# Nanobody substitutions at a bacterial class II aldolase/adducin interface

The target is a bacterial class II aldolase/adducin family protein.

Target sequence: MIDEGYIKFDSHWRQTGPLDNAEIESLNRWRRPLYDAGLIGHYEEHGIGFGNLSVRTAAQRQFIISGSQTGHLPDLGAEHYALVEDYDIDRNRVYSIGAREASSESMTHAAIYELDPEIGAVVHVHSEELWAGLKGSAATTDAEVAFGTPEMAQEFRRLFKETDFQKTGMAVMAGHDSGLVSTGSNLQEAAERILAIDAKFKR

Starting nanobody, numbered sequentially along the chain: QLQLVESGGGLVQAGGSMRLSCAASGSSSTTVSGWHRQAPGKQRELVAAIANDVTHYDDSVKGRFTISRDNTKNTVYLQMNSLKVEDTAVYYCARARMSRRKKTYWGQGTQVTVSS

A model of the two together, with the target as the first chain:
Amino acid sequence: MIDEGYIKFDSHWRQTGPLDNAEIESLNRWRRPLYDAGLIGHYEEHGIGFGNLSVRTAAQRQFIISGSQTGHLPDLGAEHYALVEDYDIDRNRVYSIGAREASSESMTHAAIYELDPEIGAVVHVHSEELWAGLKGSAATTDAEVAFGTPEMAQEFRRLFKETDFQKTGMAVMAGHDSGLVSTGSNLQEAAERILAIDAKFKR
Amino acid sequence: QLQLVESGGGLVQAGGSMRLSCAASGSSSTTVSGWHRQAPGKQRELVAAIANDVTHYDDSVKGRFTISRDNTKNTVYLQMNSLKVEDTAVYYCARARMSRRKKTYWGQGTQVTVSS
């Protein structure tokens, strides 16, 4: 199993045992509906996983994110999450601990958290229907900017200032095929937003 | 409806090279592309896959085969170098959507025959 994107940041991962189960409970609660909807998952024939989610912790500049190479698992254990302890966007660095290396999207999640301290959760999903249907009408990144790069971090800064992204919590990643982001003050808000929109496209 | 057309197969001597192409017509909303192969009497197997900027290869072809794509032409390529008789198979292009339907679209296949 590989991820649909590779790590493009300088990853400072200290491999440890699993995180505390209490710390990842909300992540698992909201990951499962996203997985069941096909918004996080994998392509079995091709062995490629997609999607990730994170939640801000009480400590400043920290968040817990789904680990790399986890898309094939319907349910995750604490060993499948990483704690991002710190990051440096300008130096393209992420510092993490856990039994699993942090998602290749960790720099993007970090950049979003820096936009607004009220953002408590970030959900990254894939859907060709939502991507095609919302591109141009929802806040949309530049098609030439690849995911997981410092340039993508700058794109989210632009979206926050120049579009309705701050109000809606929704963005289409035009340079990342089928990729979307939903944010919220917590995981319920971020996840329910994208699940509700997905349900409309099923009709 | 998405339709896939492979080209570039044929006969080649062991040690030689060959490039397969897979052009898609119709919807361009597929995110995962791959090449599979089926040798006589065997199950179809994944050879290489590409999604966004990630590539994956079967161990038997690592270092010899390269998958790539040109989004402006909606075309996926398989460059096959240092070919071995064991690479003889029908090669199928496949594309999959990142959606809840998770439908995979297959080409008709192109024969690659490696002679000793």

All structures and binding outcomes here are computational estimates, and none has been measured.

## CDR2 and its neighbouring loops

The first mutant, N52E+D53N, is predicted to diminish binding relative to the starting nanobody, which serves as the template. In the template's CDR2, N52 hydrogen bonds to target E4 and the backbone of D177 and rests against H176 and D177. Binder D53 forms a salt bridge with target K8 and leans on F147. The mutant cannot be placed reliably on the target. Adding a negative charge between two acids while removing the one that pairs with K8 is a plausible cause, though the two effects cannot be separated.

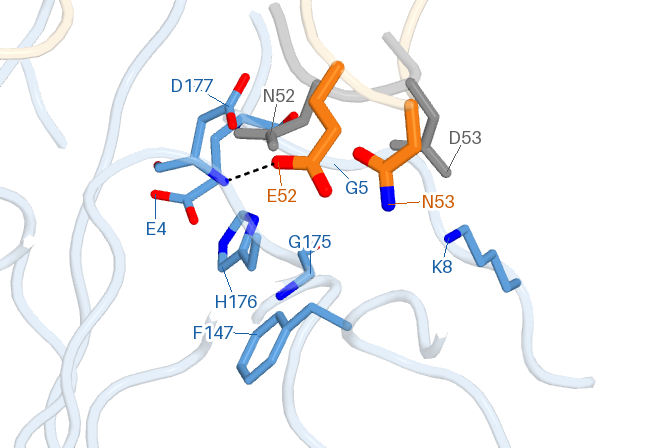
N52E+D53N near target E4, K8, F147, H176 and D177, with old side chains in gray, new ones in orange and target residues in blue. These views use one predicted model apiece and draw its polar contacts as dashes; the text counts only contacts that most of the models share.

S29R+R101N leaves predicted binding about the same. In CDR1, S29 only grazes target E128, whereas arginine reaches W131 and forms a salt bridge with D177, but also approaches the positive K135. CDR3 position 101 has no stable contact in either form. Elsewhere, binder A94 and K102 gain contacts while R97 and M98 lose some with target E128, so the changes may cancel. The template stays.

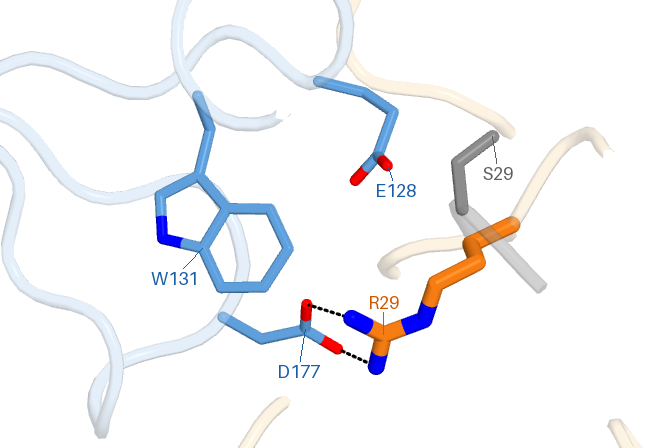
S29R with target E128, W131 and D177.

With A96K+M98K, predicted binding diminishes. Both template residues, in CDR3, lie against target Y43. Binder M98 also touches target F50, H126 and S178, and its backbone hydrogen bonds to Y43 and E128. No dependable pose emerges for the mutant, perhaps because this partly aromatic surface offers lysines little compensation for shedding water.

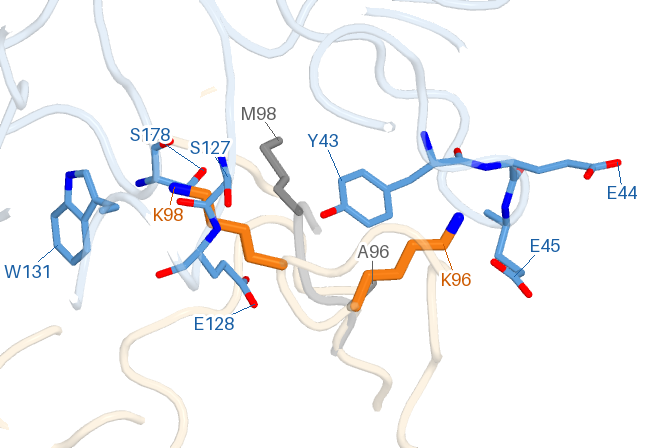
A96K+M98K laid onto the template's pose, with target Y43, E45, E128 and S178.

D53L+V54P is also predicted to diminish binding. Leucine cannot keep the salt bridge to target K8, and proline replaces a valine nestled against target I2, E4, G5 and Y6. Proline also restricts the backbone and removes an amide hydrogen, which could distort CDR2, but the mutant's placement is too uncertain to tell.

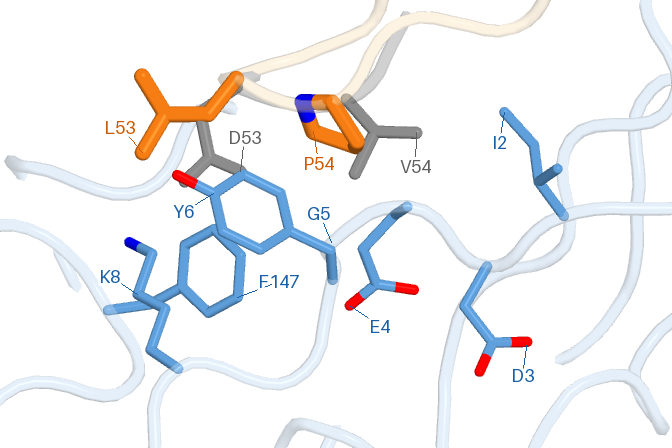
D53L+V54P beside target I2 through Y6, K8 and F147.

T31G+D53S makes little difference to predicted binding and is not kept. In CDR1, T31 hydrogen bonds to target E128 through both side chain and backbone, while glycine makes a backbone bond to D177 instead. Binder S53 gives up the salt bridge and merely brushes target Y6, K8 and F147. The K8 bridge therefore seems dispensable, at least in this pairing.

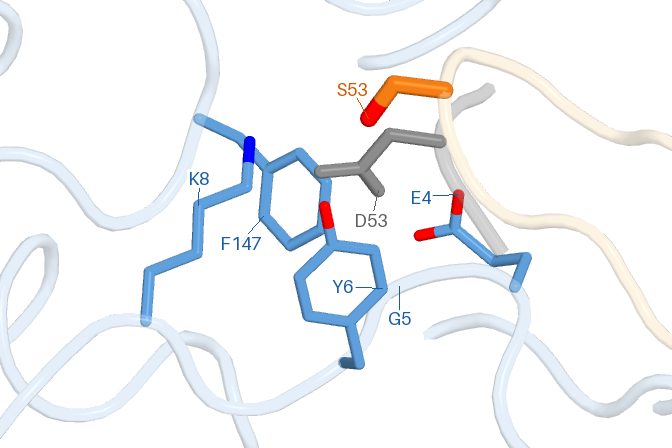
D53S with target Y6, K8 and F147.

Predicted binding likewise holds steady with D53F+R100E, so the template is unchanged. Binder F53 keeps the contact with target F147 without the K8 bridge. In CDR3, R100 pairs with target D198 but also lies against the like-charged K202, and glutamate makes no lasting contact. Losing an attraction and a repulsion together may explain why little changes.

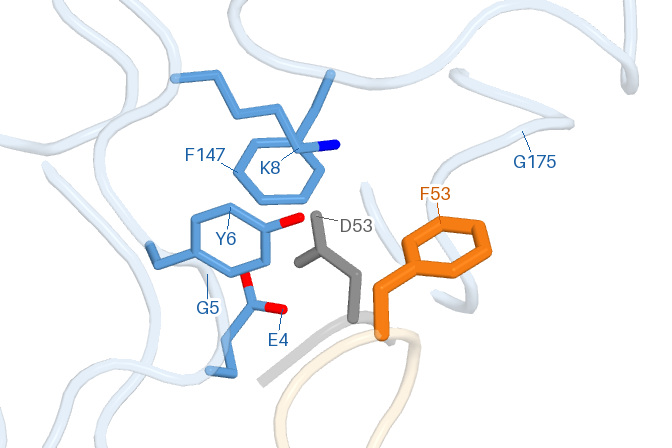
D53F among target Y6, K8, F147 and G175.

G34D+R97I is predicted to diminish binding. Binder G34, in CDR1, sits just within reach of target H46. Binder R97 forms salt bridges with the target's helical E128 and E129, which isoleucine cannot do. The mutant has no trustworthy pose, and either substitution could be responsible.

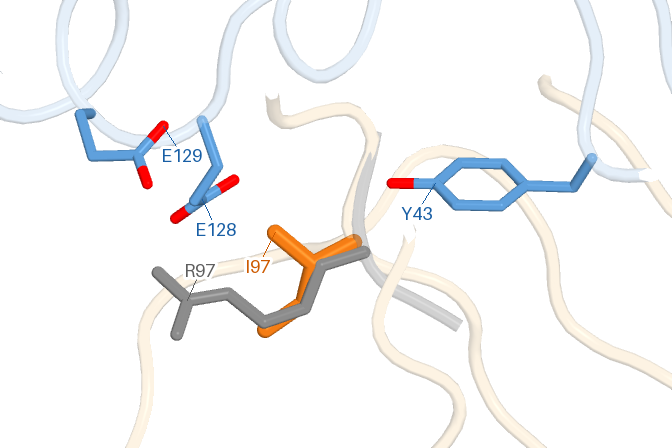
R97I with target Y43, E128 and E129.

For N52K+V54K, the prediction is again diminished binding. Lysines might seem suited to target E4 and D177, yet no reliable complex results. The short hydrogen bonding side chain of binder N52 and the compact fit of V54 against the target's N-terminal loop may matter more than complementary charge.

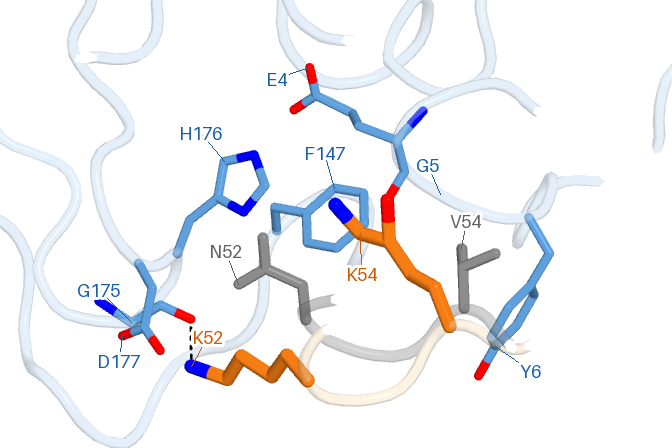
N52K+V54K near target E4, Y6, H176 and D177.

## CDR3 and the target loop around Y43 and H46

S99V+K102Q is predicted to boost binding greatly, and it becomes the template. Binder K102 hardly reaches target G38, whereas Q102 hydrogen bonds to the backbone of target H42 and E44 and lies against Y43 and E44. Binder V99 loses serine's backbone bond to target Y43 and only skims E128 and E129. Binder W106 gains contact with target E45, although R97 and M98 shed some contacts. Glutamine's neutral amide suits an exposed loop backbone and is a likely contributor, but neither substitution is tested alone.

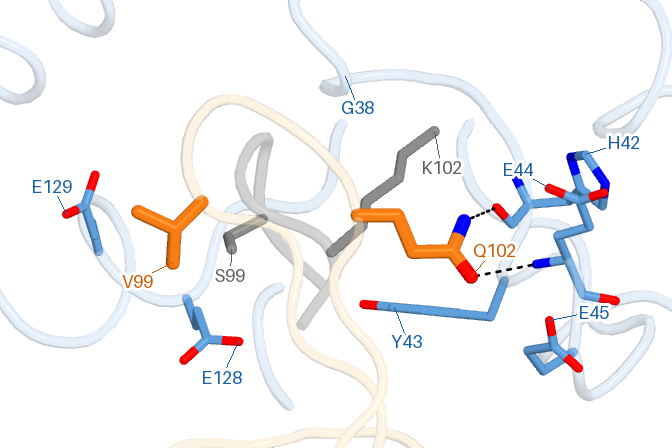
S99V+K102Q with target G38, H42 through E45, E128 and E129.

On this template, G34L+V54M sharply diminishes predicted binding. The backbone of binder G34 now hydrogen bonds to target H46, and binder V54 fits against target E4, G5 and Y6. Both replacements are larger, so crowding is a reasonable guess, though there is no credible pose to check it against.

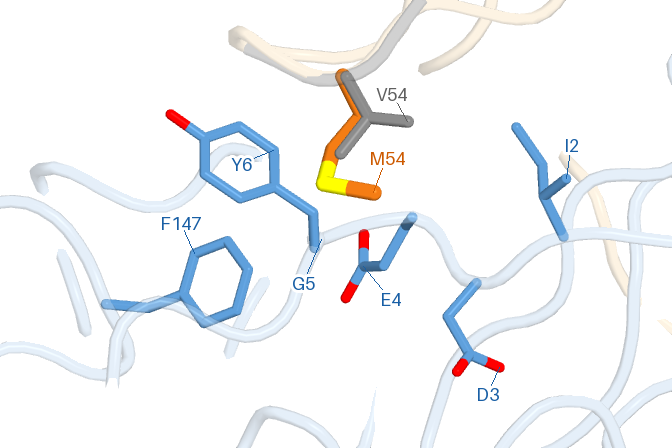
V54M laid onto the template's pose, beside target I2 through Y6 and F147.

G34D alone is predicted to diminish binding severely. The glycine's backbone bonds to target H46, while the aspartate mutant finds no well-defined position on the target. Here the loss belongs to one substitution, suggesting that position 34 lacks room for the side chain, cannot accommodate its charge, or both.

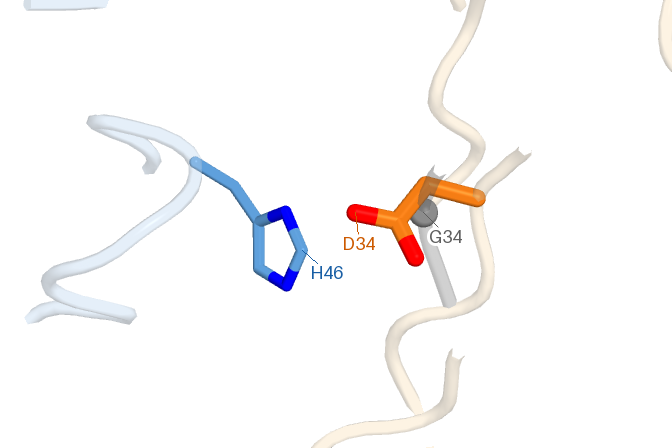
G34D next to target H46.

H56N+V99T brings a predicted boost in binding and is carried forward. In CDR2, N56 keeps histidine's contact with target I2 and adds a hydrogen bond to the backbone of H46. Binder T99 settles against target E129, which valine only skims. Binder T31 also regains its bonds to target E128 and V54 its contact with target I2, while G34 loses its backbone bond. An amide meeting the target's backbone may again help, although the gain belongs to the pair.

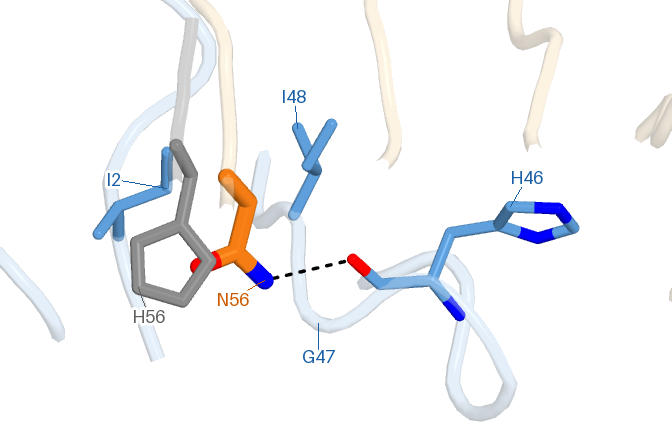
H56N with target I2, H46, G47 and I48.

## CDR1 and the edges of the interface

T31I+A96V has essentially no effect on predicted binding and is set aside. Binder I31 trades threonine's hydrogen bonds to target E128 for packing against Y43 and S178. Binder V96 touches target Y43 just as alanine does. The new packing, together with a backbone bond from binder M98 to target E128, may offset the lost bonds.

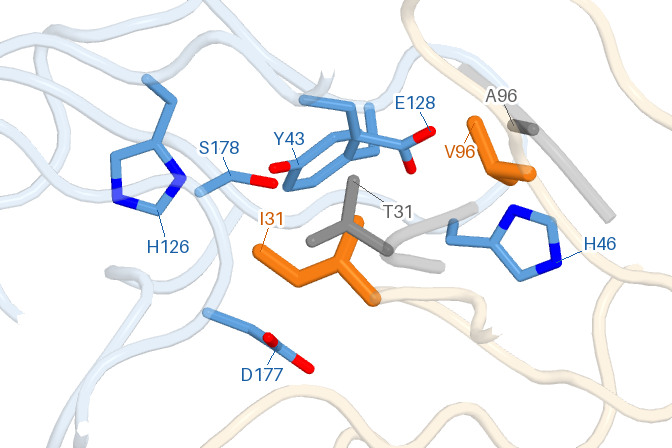
T31I+A96V with target Y43, E128 and S178.

Predicted binding is greatly diminished by G34A+R100K. Binder A34 presses on target H46, which glycine scarcely touches, and binder K100 leaves target K202 for a glancing contact with G38. Binder V32 and M98 both lose their packing against target Y43, and R97 loses its bridge to target E128. Since position 100 tolerates glutamate in an earlier pair and every mutant at 34 fares poorly, the added methyl group is the likelier cause.

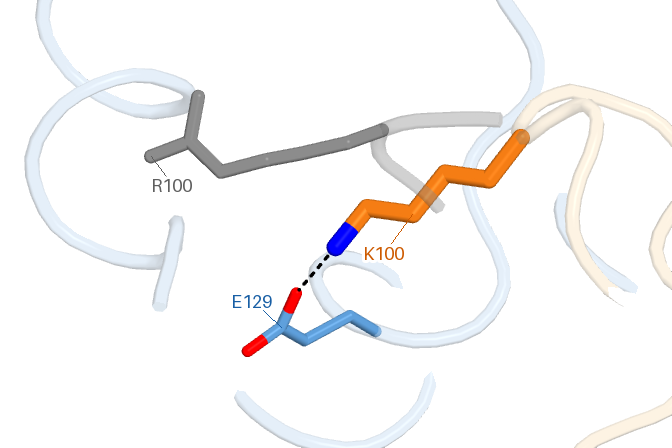
R100K with target E129, the template being laid onto the mutant's pose.

T30H+I50M leaves predicted binding roughly level, so the template stands. Before and after, binder position 30 only brushes target E128, and position 50 only brushes target I48. Binder N52 gains a hydrogen bond to target H176, with no evident benefit.

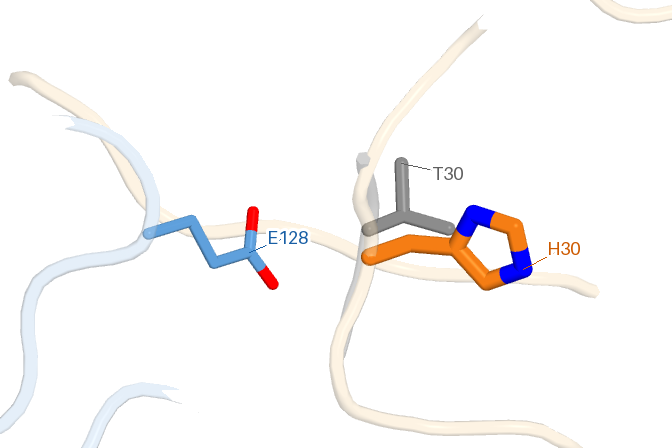
T30H near target E128.

I50T is predicted to boost binding and becomes the template. Threonine at this CDR2 position has as little contact with target I48 as isoleucine does, so its own contacts do not explain the gain. Elsewhere, binder S29 and the M98 backbone engage target E128, framework H36 meets target H46, and binder R97 loses its E128 salt bridge. A small shift in how the nanobody sits is one possibility.

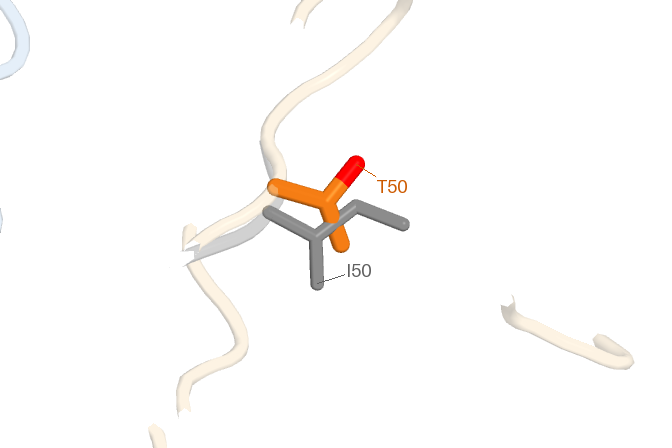
I50T, with no target residue close enough to be drawn.

## The whole interface

The best design overall carries I50T+H56N+S99T+K102Q and is predicted to bind far better than the start, with moderate confidence in its modelled interface.

Final sequence: QLQLVESGGGLVQAGGSMRLSCAASGSSSTTVSGWHRQAPGKQRELVAATANDVTNYDDSVKGRFTISRDNTKNTVYLQMNSLKVEDTAVYYCARARMTRRQKTYWGQGTQVTVSS

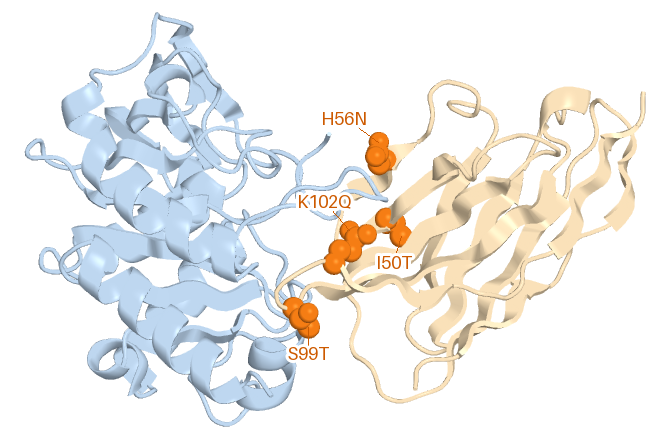
The final complex, with the target in pale blue, the binder in pale orange and the side chains that differ from the start as orange spheres.

The predictions favor a binder that holds the target loop from Y43 to I48 through both packing and hydrogen bonds. Neutral amides at binder positions 56 and 102 reach that loop's backbone, while nonpolar V32, A96 and M98 cover target Y43. In CDR2, they favor keeping N52 between target E4 and D177, and a compact V54 against the target's N-terminal loop. Binder R69 and R97 supply positive partners for target D177 and E129. Threonine is favored at 50, apparently indirectly, and fits at 99.

Binder positions 29, 30, 31, 53, 100 and 101 appear more forgiving, though each is varied only in pairs. The predictions argue against charged replacements for N52, paired lysines at 96 and 98, and proline or long side chains at 54, again on evidence from double mutants. Most consistently, they favor leaving binder position 34 as glycine beside target H46.